User: The target is an anti-sigma factor antagonist from Micrococcales.

Target sequence: MAADESGGIALRERTDASVVEVWGEIDVAMRSQAGAALATLLQRDLPVVVDMSGVTFMDSTGIAFLVQLASIGRAEGLAVTMVDPPAAVAEVLDIIGIAEIFDREPAAV

Starting minibinder sequence: SMQEALINLYVAVHVLTPENVEARKDEIREQIREVRREFRGNPEVEELVDILEEMLEELLEVPEEEFDRVASYLSNRALAQLVRAFAAANQ

Modelled complex:
């Protein structure tokens, strides 16, 4: 099917959190994956960790996913932590004023 | 606030799919009207809203197999303008 997708979004279920793993190049091809991850994390109603350590590129669709996640976290009272975003992504989130939602850290273990 | 209203509208348009665009169109059109009323006279916001409205209306008309291509093209313009609107507001 889409033989050359070079990125992904997947939710890994932990007992105490939803870990949204994001990697590679994120564009409109990830829309279904993003939607599935959002639906699952809402159903689980647990803290969310967005691990972006593997992200190499993110377009407006990827930014919208992060914005939607931030909006849901604030509205539903779900803690959302972002790990290791690319500098360019972090800069955009800062400019539009939502980086603070992801800056809340759970206690380190 | 401007941040909250714009962010909500931006997200609402960007989560559209071939399966949900018809069901969401009237809600999004109302959000567009509200933002235009609230921020009348702000050219950076007006330009962003114009792009988001174009996205909605184009995505309502495109065949399912073209949906992602059209969405990608228009969303790149929307992101650039979102950044400009917020950068200008913060100055």
């Amino acid at each position: 099917m889409a033989a050359d997708e070079s990125g992904g979004i997947a939710l890994r279920e932990r007992t105490d959190a939803s870990v949204v793993e994001v990697w590679g190049e994120i564009d409109v091809a990830m829309r279904s994956q993003a939607g599935a991850a959002l639906a699952t994390l809402l159903q689980r109603d647990l803290p969310v960790v967005v691990d972006m350590s593997g992200v190499t590129f993110m377009d407006s669709t990827g930014i919208a996913f992060l914005v939607q996640l931030a909006s849901i976290g604030r509205a539903e009272g779900l803690a959302v932590t972002m790990v290791d975003p690319p500098a360019a992504v972090a800069e955009v989130l800062d400019i539009i004023g939502i980086a603070e939602i992801f800056d809340r850290e759970p206690a380190a273990v | 606030s401007m941040q909250e209203a714009l962010i909500n509208l931006y997200v609402a348009v960007h989560v559209l799919t071939p399966e949900n665009v018809e069901a969401r169109k009237d809600e999004i059109r109302e959000q567009i009207r509200e933002v235009r009323r609230e921020f009348r006279g702000n050219p950076e916001v007006e330009e962003l809203v114009d792009i988001l409205e174009e996205m909605l209306e184009e995505l309502l008309e495109v065949p399912e197999e073209e949906f992602d291509r059209v969405a990608s093209y228009l969303s790149n313009r929307a992101l650039a303008q979102l950044v400009r609107a917020f950068a200008a507001a913060n100055q």

Expert: All structures and binding effects discussed here are computed predictions, not experimental measurements.

User: What does glutamate in place of the binder's Asp68 do to the interaction with the target?

Expert: Nothing notable; the predicted interaction holds. Asp68, on the binder's fourth helix, rests against target Val28 and forms a salt bridge with target Arg31. The longer glutamate keeps the charge but only grazes both, which suggests that the salt bridge is dispensable. The starting design remains the baseline, the best design so far.

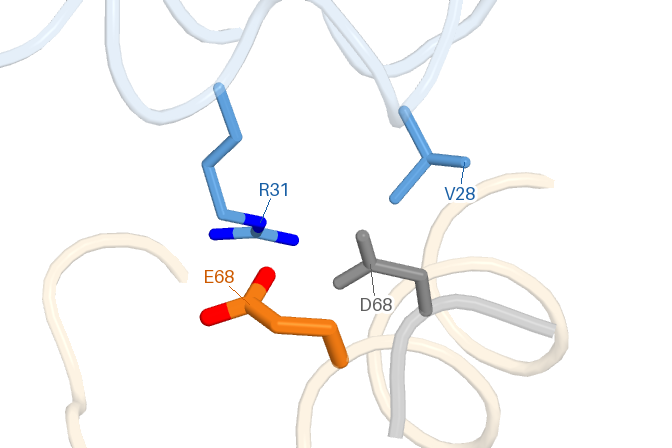
Glutamate in place of Asp68 near target Val28 and Arg31, with the old side chain gray, the new one orange and target residues blue. The close-ups each come from a single predicted structure, whose polar contacts are dashed; some don't hold up in repeat predictions, and the text doesn't count them.

User: With phenylalanine in place of the binder's Leu79, is binding stronger or weaker?

Expert: Weaker, by prediction, so leucine stays. Leu79, on the fourth helix, lies against target Ser60 and Ile63. The variant cannot be placed reliably on the target, so its contacts are unknown, but a rigid aromatic ring may be too bulky for this spot.

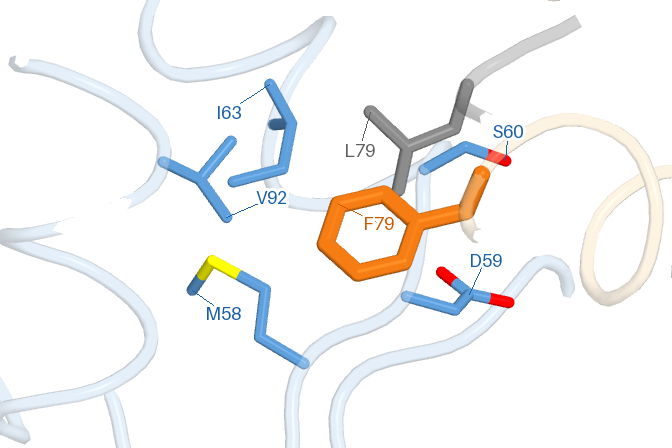
Phenylalanine in place of Leu79, with target Met58, Asp59, Ser60, Ile63 and Val92.

User: Would arginine in place of the binder's Tyr10 make a stronger or a weaker candidate?

Expert: A far weaker one, the predictions suggest, and the mutation is dropped. Tyr10, on the first helix, covers target Ala64. No dependable binding arrangement emerges with arginine. Plausibly, a flexible, charged side chain is a poor substitute for a ring over this small nonpolar patch.

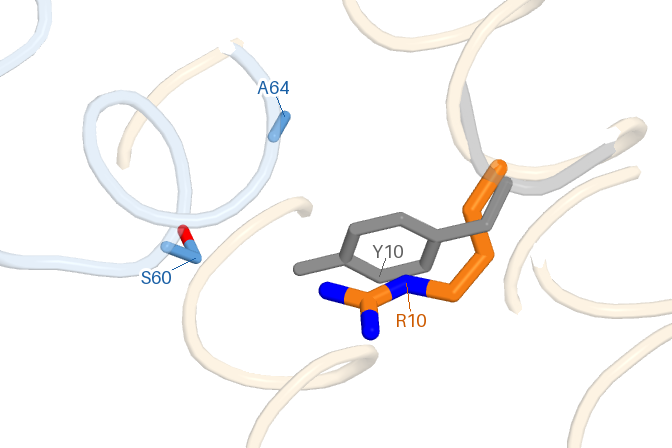
Arginine in place of Tyr10, overlaid on the baseline's pose, with target Ser60 and Ala64.

User: How does threonine in place of the binder's Gln3 affect recognition of the target?

Expert: Predicted recognition looks essentially the same. Gln3, early in the first helix, hydrogen-bonds to the backbone of target Ile96 and Gly97. The shorter threonine only brushes these and target Arg74. Those bonds seem not to be essential, though contacts also shift elsewhere and may compensate. The baseline keeps glutamine.

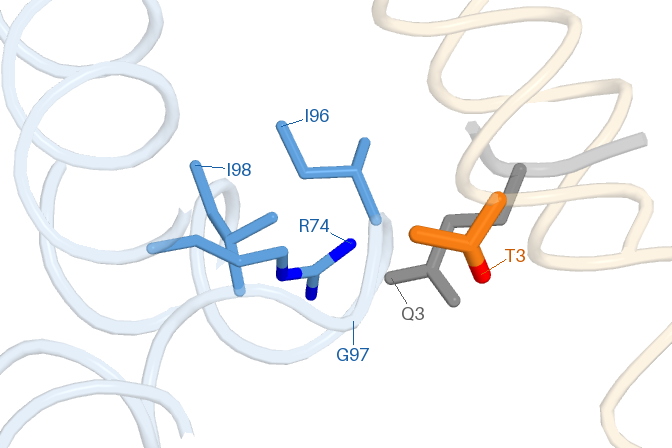
Threonine in place of Gln3, with target Arg74, Ile96, Gly97 and Ile98.

User: Glutamine in place of the binder's Val15 would impair recognition. True?

Expert: Not true; predicted recognition improves greatly, and this variant becomes the baseline. At this first-helix position, both side chains merely skim target Gln68, so the local contacts do not explain the gain. Elsewhere, binder Tyr10 reaches target Val67, and binder Asn76 touches and hydrogen-bonds to target Ser60. Meanwhile, binder Ile7 leaves target Ile96, and binder Ser75 loses its backbone bond to Ser60. A polar residue may simply suit this edge of the interface better.

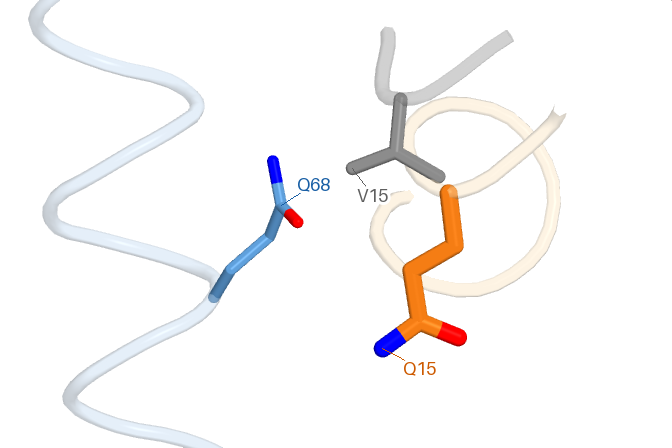
Glutamine in place of Val15, with target Gln68.

User: Is binding enhanced by leucine in place of the binder's Phe86?

Expert: No, predicted binding is diminished, so phenylalanine stays. From the fourth helix, Phe86 spans target Ile95 and Ile96, whereas leucine reaches only Ile96. Binder Asn76 also stops packing against target Ser60. Leucine is hydrophobic too, but probably too short to cover both isoleucines.

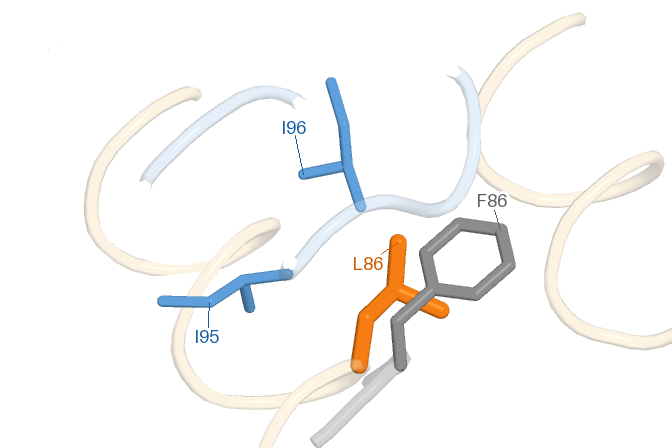
Leucine in place of Phe86, with target Ile95 and Ile96.

User: What does glutamine in place of the binder's Val11 do to the interaction?

Expert: It loosens the predicted interaction sharply and is not kept. Val11, on the first helix, nestles against target Val67 and Gln68. The variant's position on the target is uncertain, but a likely cost is burying a polar amide where a nonpolar side chain met the target's valine.

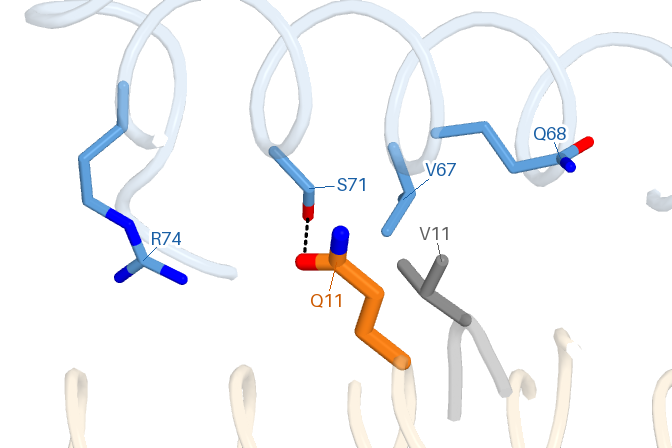
Glutamine in place of Val11, with target Val67, Gln68, Ser71 and Arg74.

User: Pick the word for binding with glycine in place of the binder's Ser75: stronger or weaker?

Expert: Stronger, by a large predicted margin, and Gly75 joins Gln15 in the baseline. Ser75, on the fourth helix, makes only glancing contact with target Ser60 and Ala64, while glycine hydrogen-bonds to Ser60 through its backbone. Binder Tyr10 and His14 also gain hydrogen bonds to that serine, although some packing is lost, including binder Ser72 against target Val28. Removing the side chain may let the binder settle more closely around Ser60.

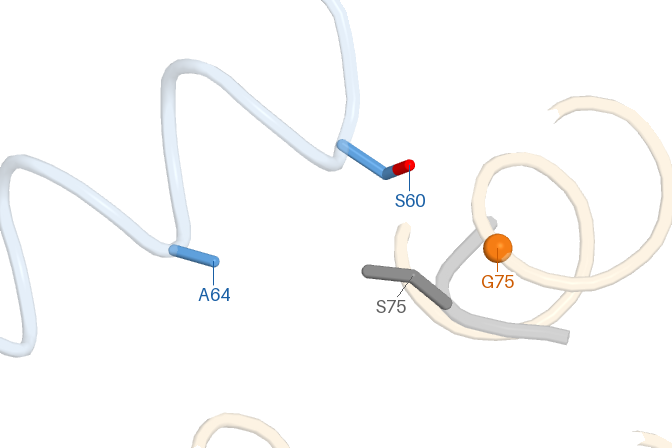
Glycine in place of Ser75, with target Ser60 and Ala64.

User: Would tyrosine in place of the binder's Gly75 give a stronger or a weaker candidate?

Expert: Much weaker, it seems from the prediction, so glycine stays. The backbone bond to target Ser60 survives, and binder Tyr10 gains a bond to that serine, but binder Asn76 loses its hydrogen bonds there. A large ring probably disturbs the close fit that glycine allows.

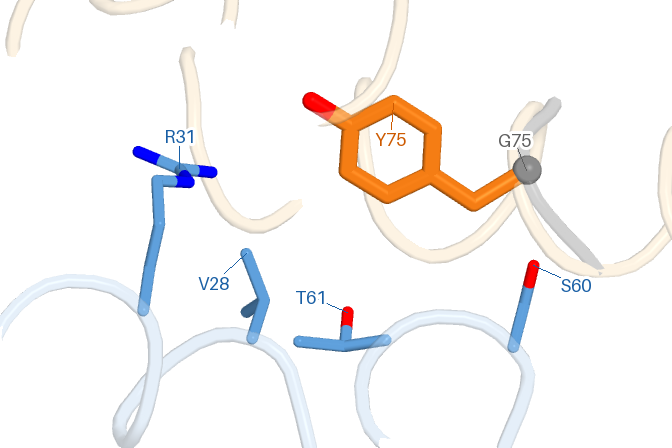
Tyrosine in place of Gly75, with target Val28, Arg31, Ser60 and Thr61.

User: Help me understand how phenylalanine in place of the binder's Tyr10 affects recognition.

Expert: Modelled recognition is about the same, and the baseline keeps tyrosine. Without the hydroxyl, phenylalanine loses the hydrogen bond to the backbone of target Ser60, yet it still covers target Ala64. Taken with the arginine variant, this suggests that the ring matters more than the hydroxyl.

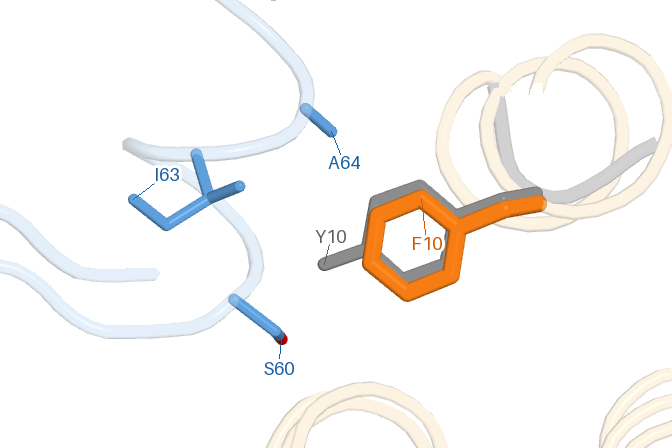
Phenylalanine in place of Tyr10, with target Ser60, Ile63 and Ala64.

User: Leucine in place of the binder's Ile7 would impair recognition. Is that true?

Expert: It is not; recognition is predicted to improve, and Leu7 enters the baseline. Both residues lean on target Val67 from the first helix, so the contacts alone do not account for the difference. Leucine branches farther from the backbone and generally favors helices more, which may help it fit or steady the helix.

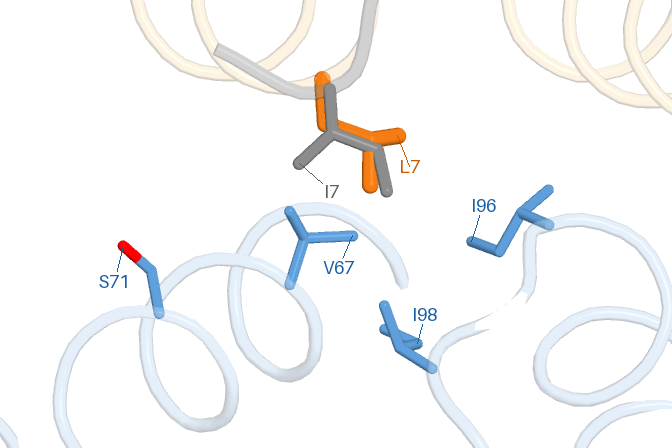
Leucine in place of Ile7, with target Val67, Ser71, Ile96 and Ile98.

User: Does glutamate in place of the binder's Ser72 enhance binding?

Expert: No, computed binding is essentially unaltered, and serine stays. Ser72, on the fourth helix, hardly reaches target Asp59. Glutamate brings a negative charge near target Asp27 and Asp59. Like charges repel, but the flexible side chain may have enough access to water to soften the cost.

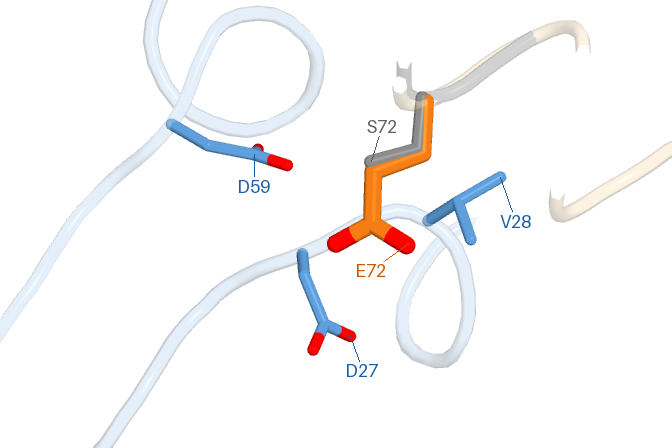
Glutamate in place of Ser72, with target Asp27, Val28 and Asp59.

User: Say what methionine in place of the binder's Phe86 does to the interaction.

Expert: Little; the modelled interaction holds, and the baseline is unchanged. Methionine contacts both target Ile95 and Ile96, as phenylalanine does, and binder Gln3 gains packing against target Gly97. Since leucine misses Ile95 and fares worse, hydrophobic reach appears more important here than aromaticity.

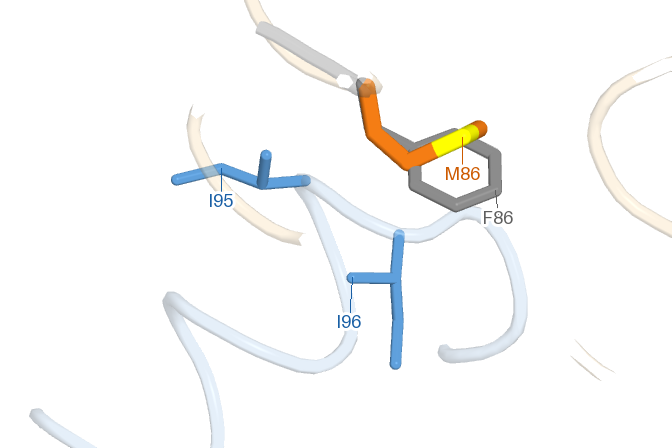
Methionine in place of Phe86, with target Ile95 and Ile96.

User: Is binding stronger or weaker with tryptophan in place of the binder's Asp68?

Expert: Neither; it is predicted to be about equal, so aspartate stays. Tryptophan gives up the salt bridge to target Arg31 and the contact with target Val28. It lies against Arg31 instead, while binder Thr17 loses touch with that arginine. As with glutamate, the position looks tolerant.

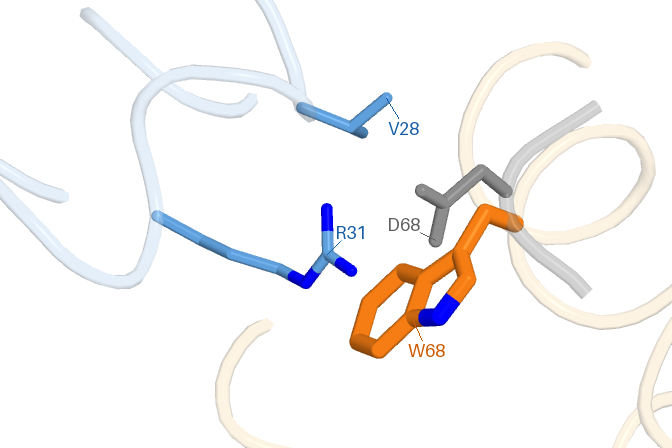
Tryptophan in place of Asp68, with target Val28 and Arg31.

User: Would the variant with leucine in place of the binder's Val11 be a stronger or a weaker candidate?

Expert: Neither; it seems equivalent in the predictions, and valine is retained. Leucine keeps the contacts with target Val67 and Gln68 and adds target Ala64. Binder Gln15 trades packing for a hydrogen bond with Gln68, while binder Tyr10 and Thr17 lose contact with target Ile63 and Arg31, respectively. A larger residue apparently fits, so glutamine's problem here is more likely polarity than size.

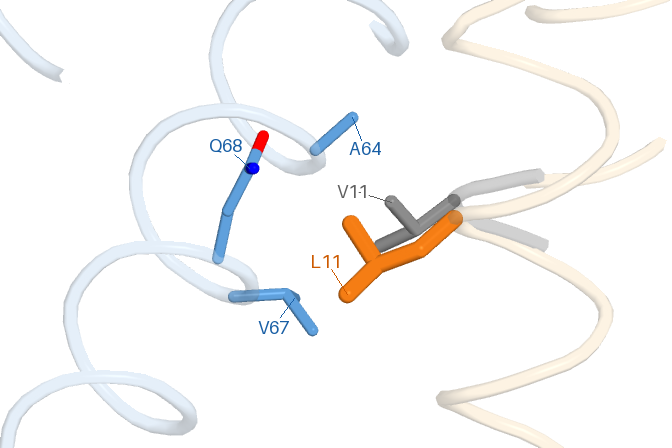
Leucine in place of Val11, with target Ala64, Val67 and Gln68.

User: What is the effect of tryptophan in place of the binder's Tyr10 on recognition?

Expert: Predicted recognition suffers, so tyrosine stays. In the current baseline, Tyr10 touches target Ile63 and Ala64 and hydrogen-bonds to the backbone of target Ser60. Tryptophan rests on Ser60 and Ala64, losing both the bond and Ile63. Because phenylalanine manages without that bond, the bulkier double ring is the likelier cause.

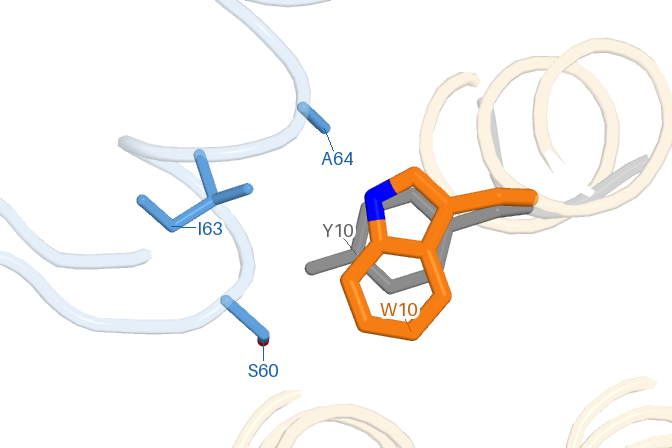
Tryptophan in place of Tyr10, with target Ser60, Ile63 and Ala64.

User: Arginine in place of the binder's Gly75 would impair recognition. True or false?

Expert: True; recognition is predicted to be severely impaired, and glycine is kept. The backbone bond to target Ser60 persists, but the new positive charge sits near target Arg31. Binder Asn76 loses a hydrogen bond to Ser60, and binder Tyr10 and Gln15 lose some packing. Repulsion may contribute, but uncharged tyrosine also fares badly, pointing to crowding as the shared problem.

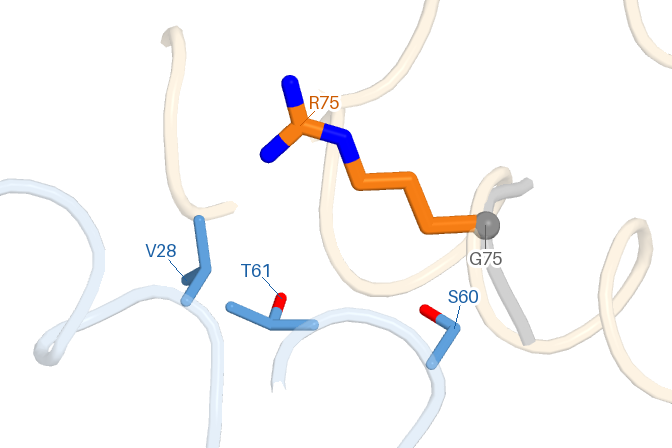
Arginine in place of Gly75, with target Val28, Ser60 and Thr61.

User: Is binding enhanced by arginine in place of the binder's His14?

Expert: No, expected binding is greatly diminished, and histidine stays. His14, on the first helix, hydrogen-bonds to target Ser60 and fits against it and target Ala64. Arginine keeps Ala64 and bonds to target Ser60 and Thr61, but approaches the positive charge of target Arg31. Binder Tyr10 and Gln15 also lose their packing against target Ile63 and Gln68, respectively. Repulsion and a poorer fit probably outweigh the added hydrogen bonding.

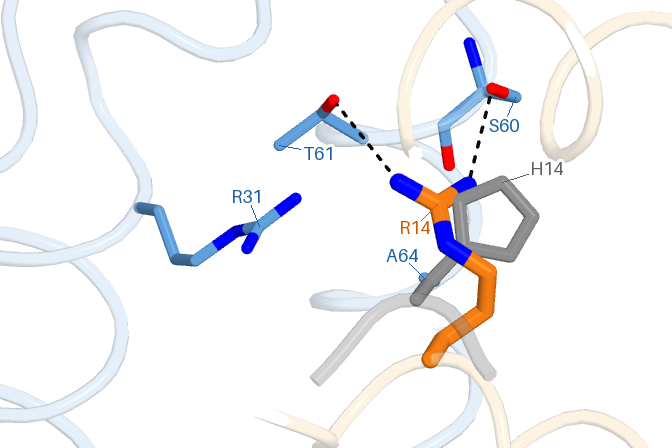
Arginine in place of His14, with target Arg31, Ser60, Thr61 and Ala64.

User: Which design ranks best overall?

Expert: The variant with leucine in place of Ile7, glutamine in place of Val15 and glycine in place of Ser75. Its predicted binding is far better than the starting design's, and its interface is modelled with confidence.

Its sequence is: SMQEALLNLYVAVHQLTPENVEARKDEIREQIREVRREFRGNPEVEELVDILEEMLEELLEVPEEEFDRVASYLGNRALAQLVRAFAAANQ

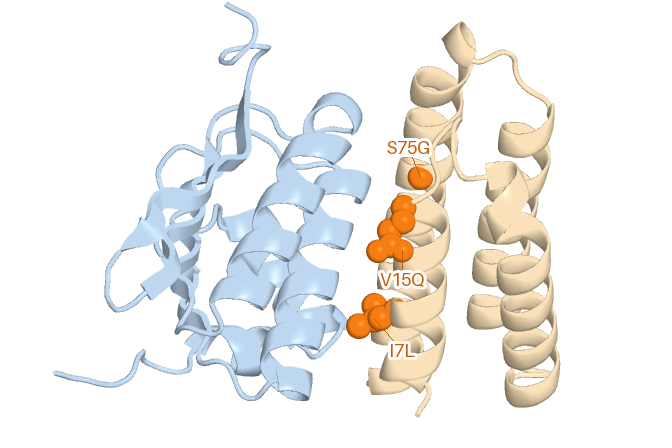
The whole final complex, with the target pale blue, the binder pale orange and the side chains that differ from the start as orange spheres.

User: What does this target want from a binder?

Expert: The predictions favor two helices that fit closely around target Ser60 and cover the neighboring nonpolar surface. At the center, they prefer glycine at binder position 75, with binder His14 and Asn76 hydrogen-bonding to that serine.

On the binder's first helix, they favor leucine at 7 and valine or leucine at 11 against target Val67, tyrosine or phenylalanine at 10 over target Ala64, and glutamine rather than valine at 15 beside target Gln68. On the fourth, they favor leucine at 79 against target Ile63, and phenylalanine or methionine at 86 to span target Ile95 and Ile96. Binder Leu82 and Val83 also cover that hydrophobic patch, though no variant tests them. Binder positions 3, 68 and 72 tolerate the mutations tried.

The changes predicted to be worth avoiding in the binder are bulky residues at 75, oversized rings at 10 or 79, a polar amide at 11, a shorter reach at 86, and arginine at 10, 14 or 75, the last two of which bring its charge close to target Arg31.